Researcher: The target is a BLUF domain-containing protein from Acinetobacter equi, possibly just one domain of it: MVFLFFSRGYLVFKLSYTSKTTSSKEQLLIDLRNILSEARNFNVLHDVTGVLYFADGTFFQYLEGEKDDLFILKEKLEKDLRHTELQFFEMQEIEVRKFSDWAMKYVSKQSMIQQYLLSCNVLGFHPEQLSQQQVNELVDLLVFIEDHAA

The starting design is a 71-residue minibinder: LNEKFLLFSELNAEKYSIIEVVRAASELLDEIQKDPDLSAEEKKRLMKKVREYAQRFFRAYFFGGSDDDDQ

This is the structural model for those sequences.
Amino acid sequence: MVFLFFSRGYLVFKLSYTSKTTSSKEQLLIDLRNILSEARNFNVLHDVTGVLYFADGTFFQYLEGEKDDLFILKEKLEKDLRHTELQFFEMQEIEVRKFSDWAMKYVSKQSMIQQYLLSCNVLGFHPEQLSQQQVNELVDLLVFIEDHAA
Amino acid sequence: LNEKFLLFSELNAEKYSIIEVVRAASELLDEIQKDPDLSAEEKKRLMKKVREYAQRFFRAYFFGGSDDDDQ
Repeated sequence: MVFLFFSRGYLVFKLSYTSKTTSSKEQLLIDLRNILSEARNFNVLHDVTGVLYFADGTFFQYLEGEKDDLFILKEKLEKDLRHTELQFFEMQEIEVRKFSDWAMKYVSKQSMIQQYLLSCNVLGFHPEQLSQQQVNELVDLLVFIEDHAA
Repeated sequence: LNEKFLLFSELNAEKYSIIEVVRAASELLDEIQKDPDLSAEEKKRLMKKVREYAQRFFRAYFFGGSDDDDQ
């Protein structure tokens, strides 16, 4: 009985956002690789989990963790020059993580996501146009995408 | 909660749209999260099952045969 969750308890929150890449065509793969590496390093140290989706020049990211750590990440994201046009959704408390096995799951363009957005009357990848319910549905779709690249 | 889980497990690609299944799955996941009678471990297990059923639906929807030889 070395560790007691009840004596220290912390709440898990979620944070999601959209943004647009500023990377040139030639720099994009390098920037993506660096973004993923930096995110995974921070997230392992701070018990943050989540997913990054990139399609058609647009990022969508969903993060889970302690509130203070998510605020640190939000500040870092606001200063990151590799993207622009950041739009954050409301930070909300959750009880159970959806991405507990991933410091950062990466998902590239998927037909399932494209078809879902079309059914929401969103042409192309514009998650900033989604309602909070639709953002939650998008996140759940990203959970469902199988990762066979192991 | 059990009644909704059973209904969700019966969804199939021939009768339901992507948005109907996604909405049903997301609503079920939200109910699991909010259920005060479930332990954290029970919630994780049930959410994994919802994911597995949804994955079966999407495999059938996107990769199912276009030829329909119903007998």

How does it sit?

Modeller: All structures and binding effects here are computed, and would need confirming by experiment. The binder uses its second and third helices. Its Ala25, Leu29, Ala54 and Phe58 gather around the target's Phe144, while its Val22 lies against Tyr116, Glu137 and Leu141. Its Phe58 and Phe62 cover the target's Met112. Binder residues Arg23, Lys43 and Arg59 form salt bridges with the target's Glu137, Glu95 and Glu146, respectively.

Researcher: Call the best design so far the parent. Is binding better after mutating its Ile19 to Phe, Glu27 to Asp, Phe58 to Tyr and Phe62 to Tyr, or not?

Modeller: Not. It's predicted to be far worse, with no reliable placement on the target. In the parent, Ile19 touches the target's Ser119, Glu27 has no lasting partner, and both phenylalanines cover Met112. Added bulk or hydroxyls could disturb that fit, but no single mutation can be blamed.

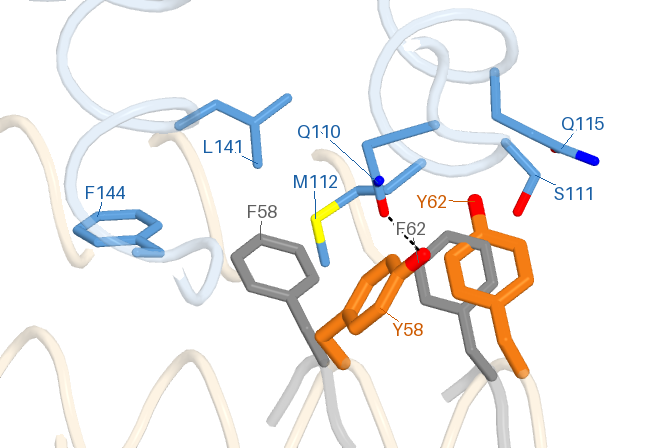
Phe58 to Tyr and Phe62 to Tyr near the target's Met112, Gln115 and Phe144, with old side chains gray, new ones orange and target residues blue. Throughout, dashed lines are the polar contacts of just the one model drawn; a bond that most other predictions lack is treated as absent in the text.

Researcher: What would you expect from Arg23 to Lys, Lys43 to Met, Gln55 to Asn and Phe58 to Lys?

Modeller: Expect much weaker binding, likely; the docking becomes uncertain. Methionine cannot keep the salt bridge to the target's Glu95, and the shorter asparagine may not reach Phe144's backbone. Lys58 brings a charge to where a ring met Met112, Leu141 and Phe144. Any of these could contribute.

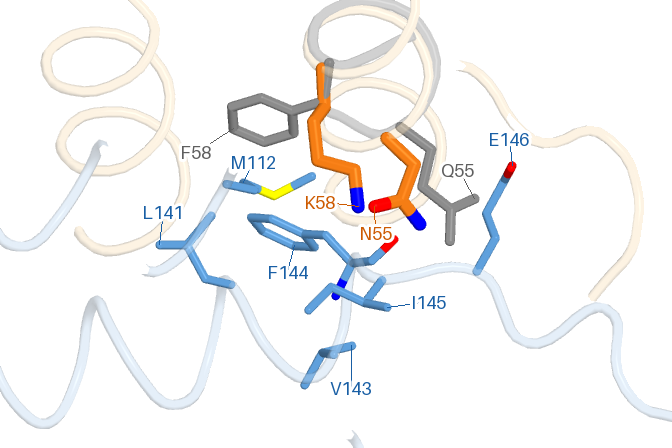
Phe58 to Lys and Gln55 to Asn, overlaid on the parent's pose by the target's Met112, Leu141 and Phe144.

Researcher: What happens to binding when the binder carries Ala25 to Gly?

Modeller: It probably improves, and this becomes the parent. Ala25, on the second helix, rests on the target's Phe144, which glycine only grazes. The binder shifts: Val22 leaves Tyr116 and gains Asp140 and Phe144, Ile18 trades Gln115 for Met112, and Ile19 leaves Ser119. Removing the methyl group may let the helix settle more favorably around the ring.

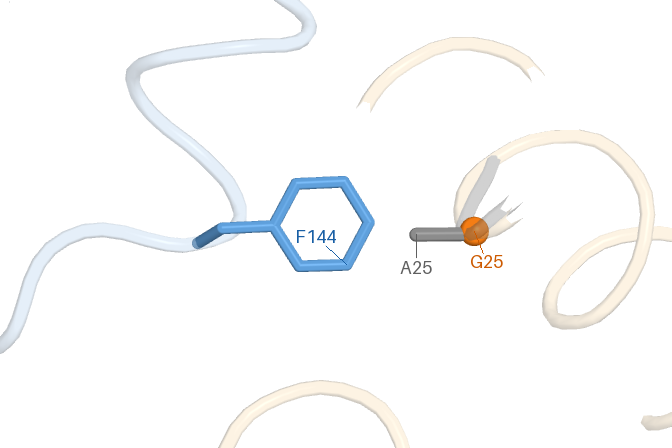
Ala25 to Gly beside the target's Phe144, with the old binder overlaid on the new pose.

Researcher: Is the Val50 to Trp variant going to bind worse?

Modeller: Yes, far worse, by prediction. Val50, on the third helix, only brushes the target's Phe144. Tryptophan presses against it, but the binder moves, Leu29 loses Phe144, and Lys34 loses a salt bridge to the target's Glu95. The large ring seems to displace existing packing.

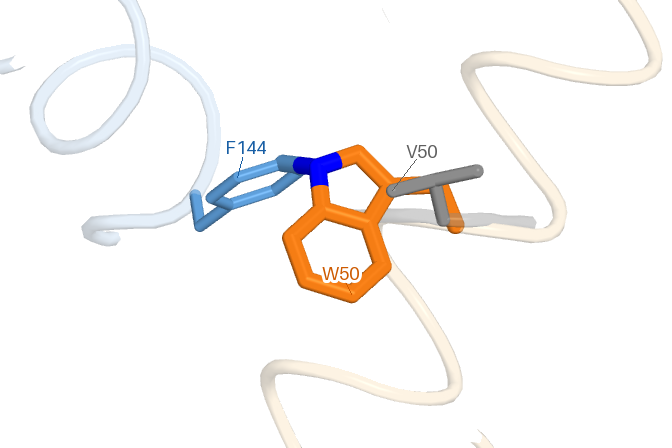
Val50 to Trp beside the target's Phe144, with the old binder overlaid on the new pose.

Researcher: Would you expect Val22 to Phe to destabilise the complex?

Modeller: Yes, it is likely destabilised, and heavily. Valine sits against the target's Asp140, Leu141 and Phe144, and phenylalanine adds Tyr116 and Glu137. But the pose changes, separating binder Phe62 from Gln115 and Lys34 from Glu95. I infer that the ring is too big for this spot, however much it touches.

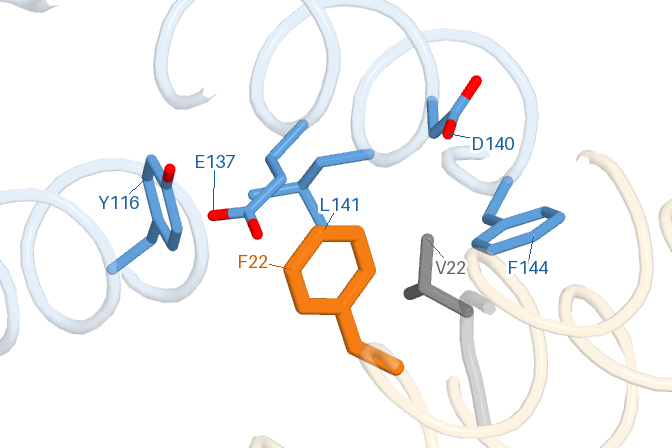
Val22 to Phe among the target's Tyr116, Glu137, Asp140, Leu141 and Phe144.

Researcher: If you tried Phe58 to Glu, what outcome would you anticipate?

Modeller: A steep decline in predicted binding, with no dependable pose. Phe58 lies on the target's Met112 and Phe144, nonpolar side chains that offer a carboxylate nothing in return for shedding water. Together with the earlier lysine design, this suggests that charge suits the position poorly.

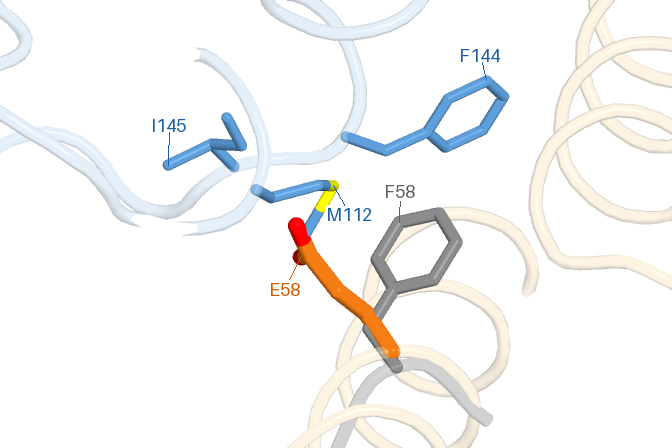
Phe58 to Glu, overlaid on the parent's pose by the target's Met112 and Phe144.

Researcher: Is binding better after Phe62 to Leu, or not?

Modeller: Not; it's computed to be worse. The ring covers the target's Met112 and Gln115, whereas leucine just skims Ser111 and Met112. The binder also shifts, taking Val22 off Phe144. Leucine is hydrophobic too, but apparently lacks the reach or flat face needed here.

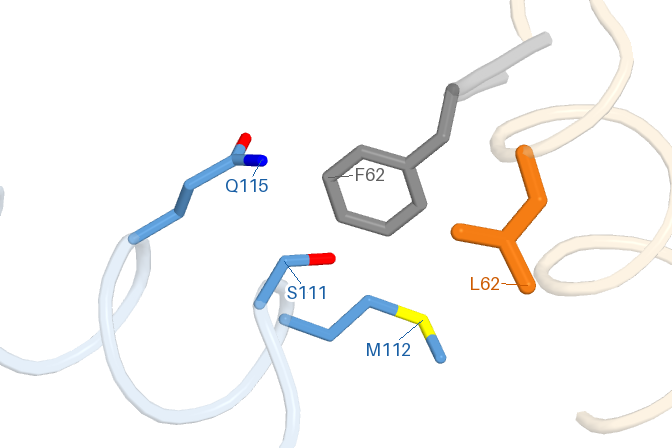
Phe62 to Leu near the target's Ser111, Met112 and Gln115.

Researcher: What would you expect from Ile18 to Ser, Arg51 to Lys, Phe58 to Tyr and Phe62 to Tyr?

Modeller: Expect weaker binding, likely. In a shifted pose, Ser18 keeps little of isoleucine's contact with the target's Met112. Lys51 retains Val143 but loses Trp102 and Phe144, and Tyr62 loses Gln115. Tyr58 holds Met112 and Phe144 and adds Leu141. Thinner packing overall may be responsible, though the two tyrosines evidently still allow docking in this background.

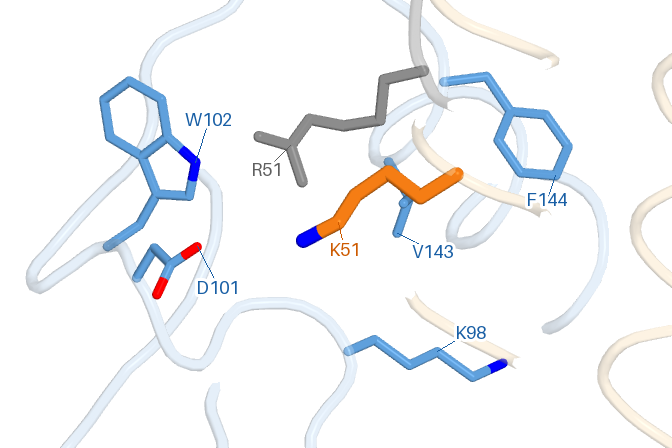
Arg51 to Lys near the target's Trp102, Val143 and Phe144.

Researcher: What happens with Ser26 to Arg, Asp30 to Ser, Gln33 to Asn and Arg51 to Gln?

Modeller: Binding probably deteriorates sharply, and no trustworthy pose emerges. The parent's Ser26 sits near the target's Asp140 and Phe144, where arginine might not fit. Asp30 hardly meets Val96, but shortening Gln33 risks its hydrogen bond to Arg97's backbone, and shortening Arg51 risks its packing on Trp102, Val143 and Phe144. These effects cannot be separated.

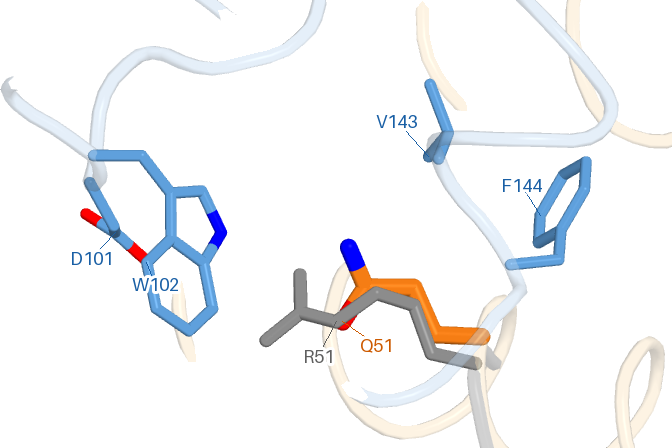
Arg51 to Gln near the target's Trp102, Val143 and Phe144.

Researcher: Is the Gln33 to Lys variant going to bind worse?

Modeller: Yes, the prediction is worse. Both side chains lie on the target's Val96 and hydrogen-bond to Arg97's backbone, so the local contacts don't explain it. Binder Arg51 does lose Val143, and a positive charge may be unwelcome near the loop's Arg97 and Lys98.

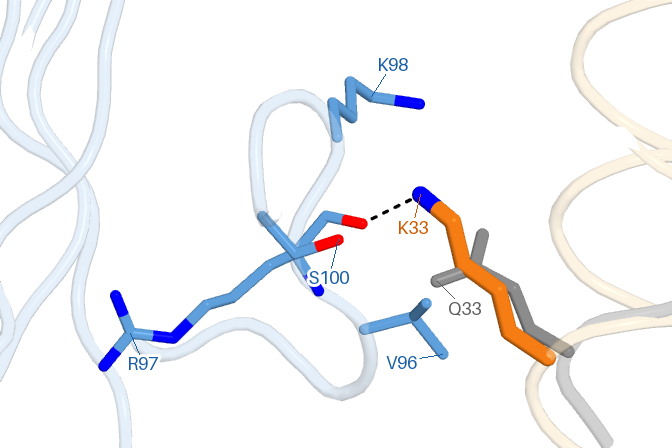
Gln33 to Lys beside the target's Val96, Arg97 and Lys98.

Researcher: Would you expect Leu29 to Phe to destabilise the complex?

Modeller: No, stability likely stays the same. Leucine touches the target's Phe144, and phenylalanine extends to Lys98, Asp140 and Val143 as well. Meanwhile binder Val22 loses Asp140 and Phe144, and Lys34 loses Glu95. Gains and losses may cancel, and the parent keeps leucine.

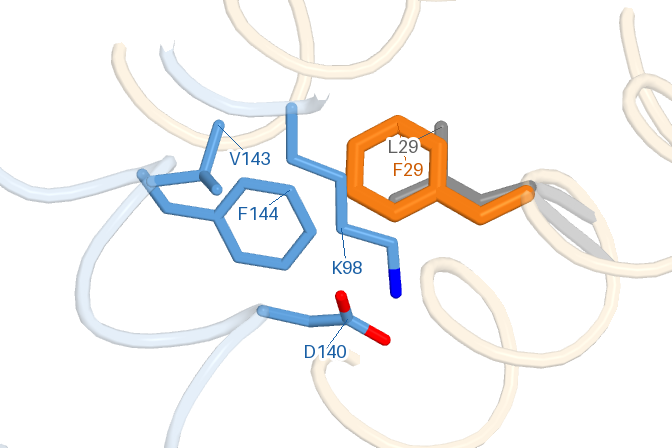
Leu29 to Phe by the target's Lys98, Asp140, Val143 and Phe144, with the old binder overlaid on the new pose.

Researcher: What outcome would you anticipate from Val22 to Lys?

Modeller: A large predicted decline, leaving the binder's position uncertain. Although the target's Glu137 and Asp140 are nearby, valine also rests on Leu141 and Phe144. A long, charged side chain probably fits badly against that tight, partly nonpolar surface.

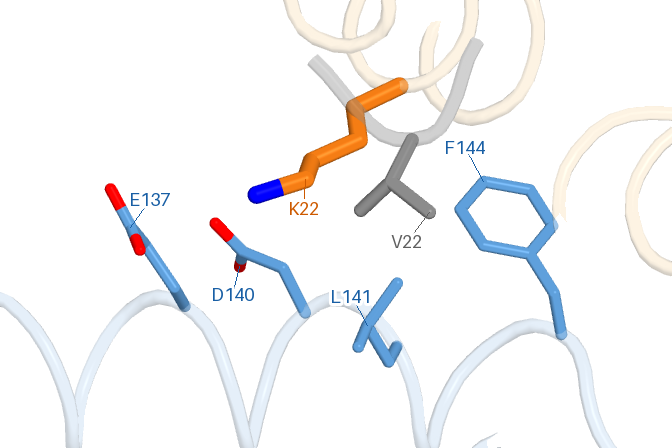
Val22 to Lys near the target's Glu137, Asp140, Leu141 and Phe144.

Researcher: Is binding better after Asn2 to Ala, or not?

Modeller: Not better; essentially unchanged in the prediction. This position is on the first helix, and neither side chain has a consistent partner on the target. The mutation is not kept.

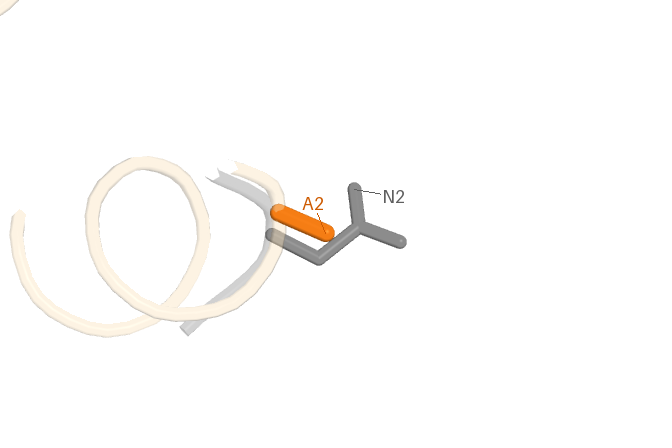
Asn2 to Ala, with no target residue close enough to draw.

Researcher: What would you expect from Val22 to Ala?

Modeller: Expect stronger binding, probably, so this is the new parent. Alanine keeps the target's Asp140 and Leu141 while giving up Phe144. Binder Ile19 now reaches Leu141, and Ser26 hydrogen-bonds to Lys98 and Asp140, although Arg51 and Gln55 lose some packing. A small side chain may let the helices approach more closely, which also fits the phenylalanine and lysine results.

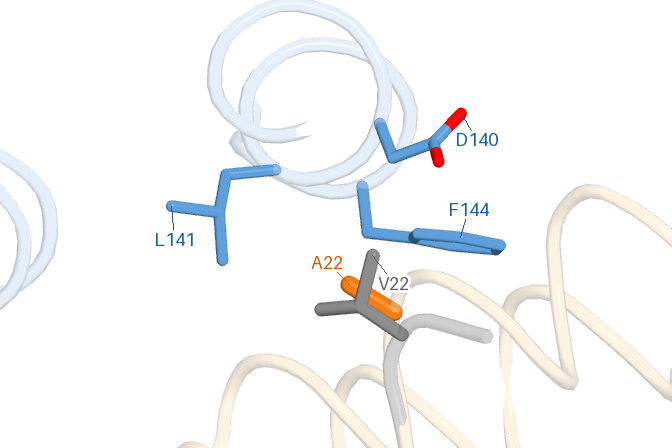
Val22 to Ala against the target's Asp140, Leu141 and Phe144.

Researcher: What happens when the binder carries Ile19 to Leu, Ala22 to Val, Ala40 to Glu and Arg51 to Lys?

Modeller: Binding probably deteriorates. Leu19 keeps the target's Tyr116 but loses Glu137 and Leu141. Val22 regains Phe144, while Ser26 loses both its hydrogen bonds. Lys51 lacks arginine's bond to Val143's backbone, and position 40 stays off the interface. Undoing the last gain plausibly contributes, but the other mutations may too.

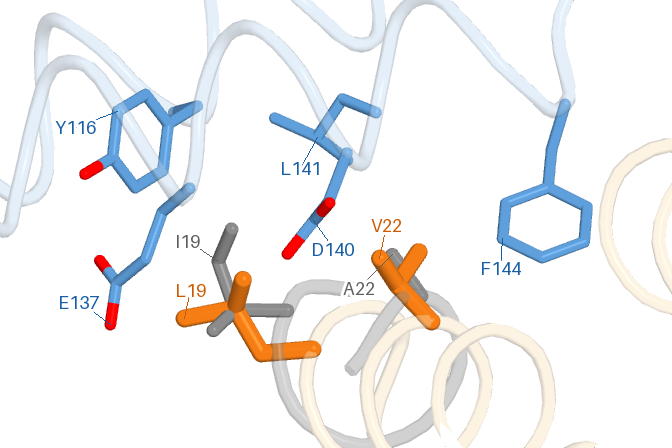
Ala22 to Val and Ile19 to Leu near the target's Tyr116, Glu137, Leu141 and Phe144.

Researcher: Is a variant with Ser26 to Val, Asp30 to Ala, Arg51 to His and Glu52 to Gly going to bind worse?

Modeller: No, better, as modelled, and all four mutations carry forward. Val26 exchanges serine's hydrogen bonds for packing across the target's Lys98, Asp140, Val143 and Phe144. Ala30 stays on Val96 but gives up a salt bridge to Lys98. His51 keeps the Val143 backbone bond and Phe144 contact without placing arginine's positive charge near the target's Lys105. Position 52 makes no stable contact. Elsewhere, binder Ala22 gains Phe144 and Arg23 loses Glu137. Broader packing and less repulsion may outweigh the lost polar bonds, but the credit belongs to the group.

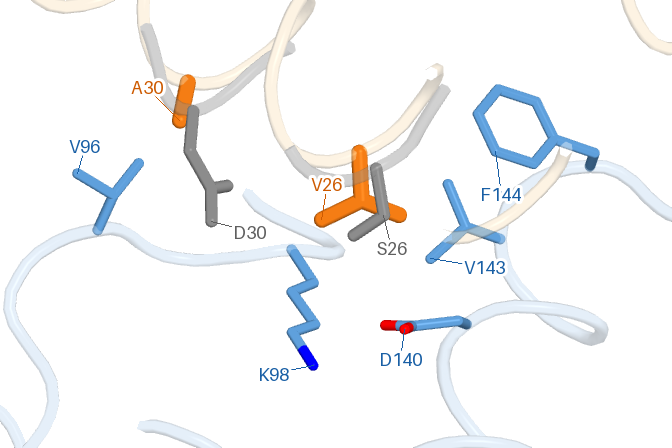
Ser26 to Val and Asp30 to Ala by the target's Val96, Lys98, Asp140, Val143 and Phe144.

Researcher: Would you expect Phe57 to His to destabilise the complex?

Modeller: No, its stability likely stays level. Unlike its neighbour Phe58, this binder residue doesn't engage the target consistently, with either ring. The parent keeps phenylalanine.

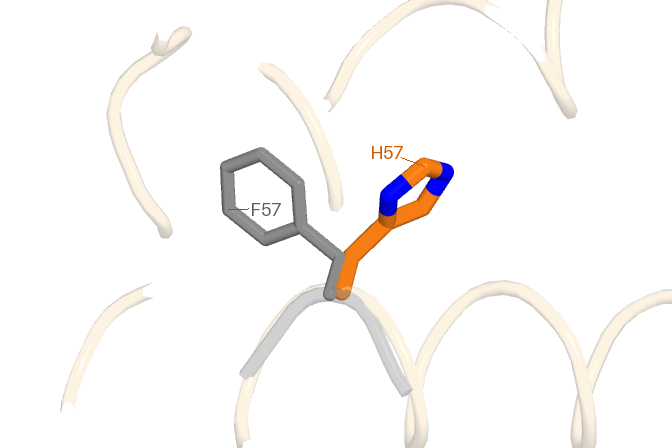
Phe57 to His, with no target residue near enough to show.

Researcher: If you tried Gln55 to Arg, what would you anticipate?

Modeller: Essentially no change in predicted binding. Arginine preserves the hydrogen bond to the target's Phe144 backbone and adds packing and a salt bridge with Glu146, but it also approaches the positively charged Lys105. Attraction and repulsion may offset each other, and glutamine stays.

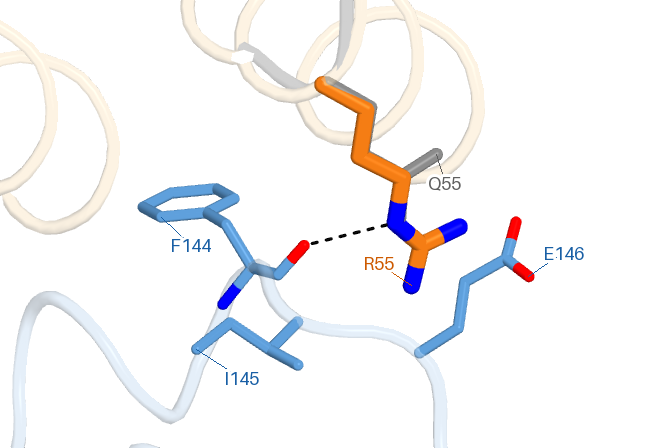
Gln55 to Arg beside the target's Phe144, Ile145 and Glu146.

Researcher: Which design comes out best overall?

Modeller: The one combining Val22 to Ala, Ala25 to Gly, Ser26 to Val, Asp30 to Ala, Arg51 to His and Glu52 to Gly. It has a confidently modelled interface and is predicted to bind far better than the start: LNEKFLLFSELNAEKYSIIEVARAGVELLAEIQKDPDLSAEEKKRLMKKVHGYAQRFFRAYFFGGSDDDDQ

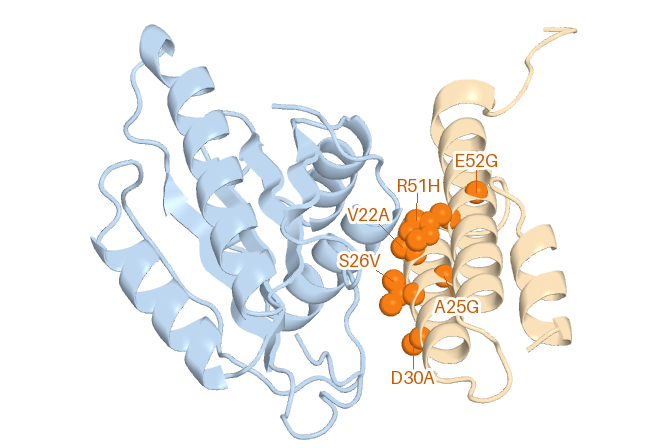
The final complex, with the target pale blue, the binder pale orange and side chains that differ from the start as orange spheres.

Researcher: So what does this target want from a binder?

Modeller: The predictions favor a close, largely nonpolar fit around the target's Phe144, supplied by binder Ala22, Val26, Leu29, Val50, His51, Ala54 and Phe58. Small residues do best at 22 and 25, and aromatic rings at 58 and 62, over the target's Met112. Binder Ile18 and Ile19 extend the packing across Leu141.

Around that core, the favored design has neutral Gln33 at the target's Val96 loop, His51 and Gln55 hydrogen-bonding to the backbone of Val143 and Phe144, and Arg23 paired with Asp140. Valine at 26 and histidine at 51 are supported only as part of a group.

The predictions argue against bulky rings at 22 or 50, lysine at 22 or 33, charge at 58 and leucine at 62. Extra contacts appear to count for little when they displace existing packing or bring like charges together.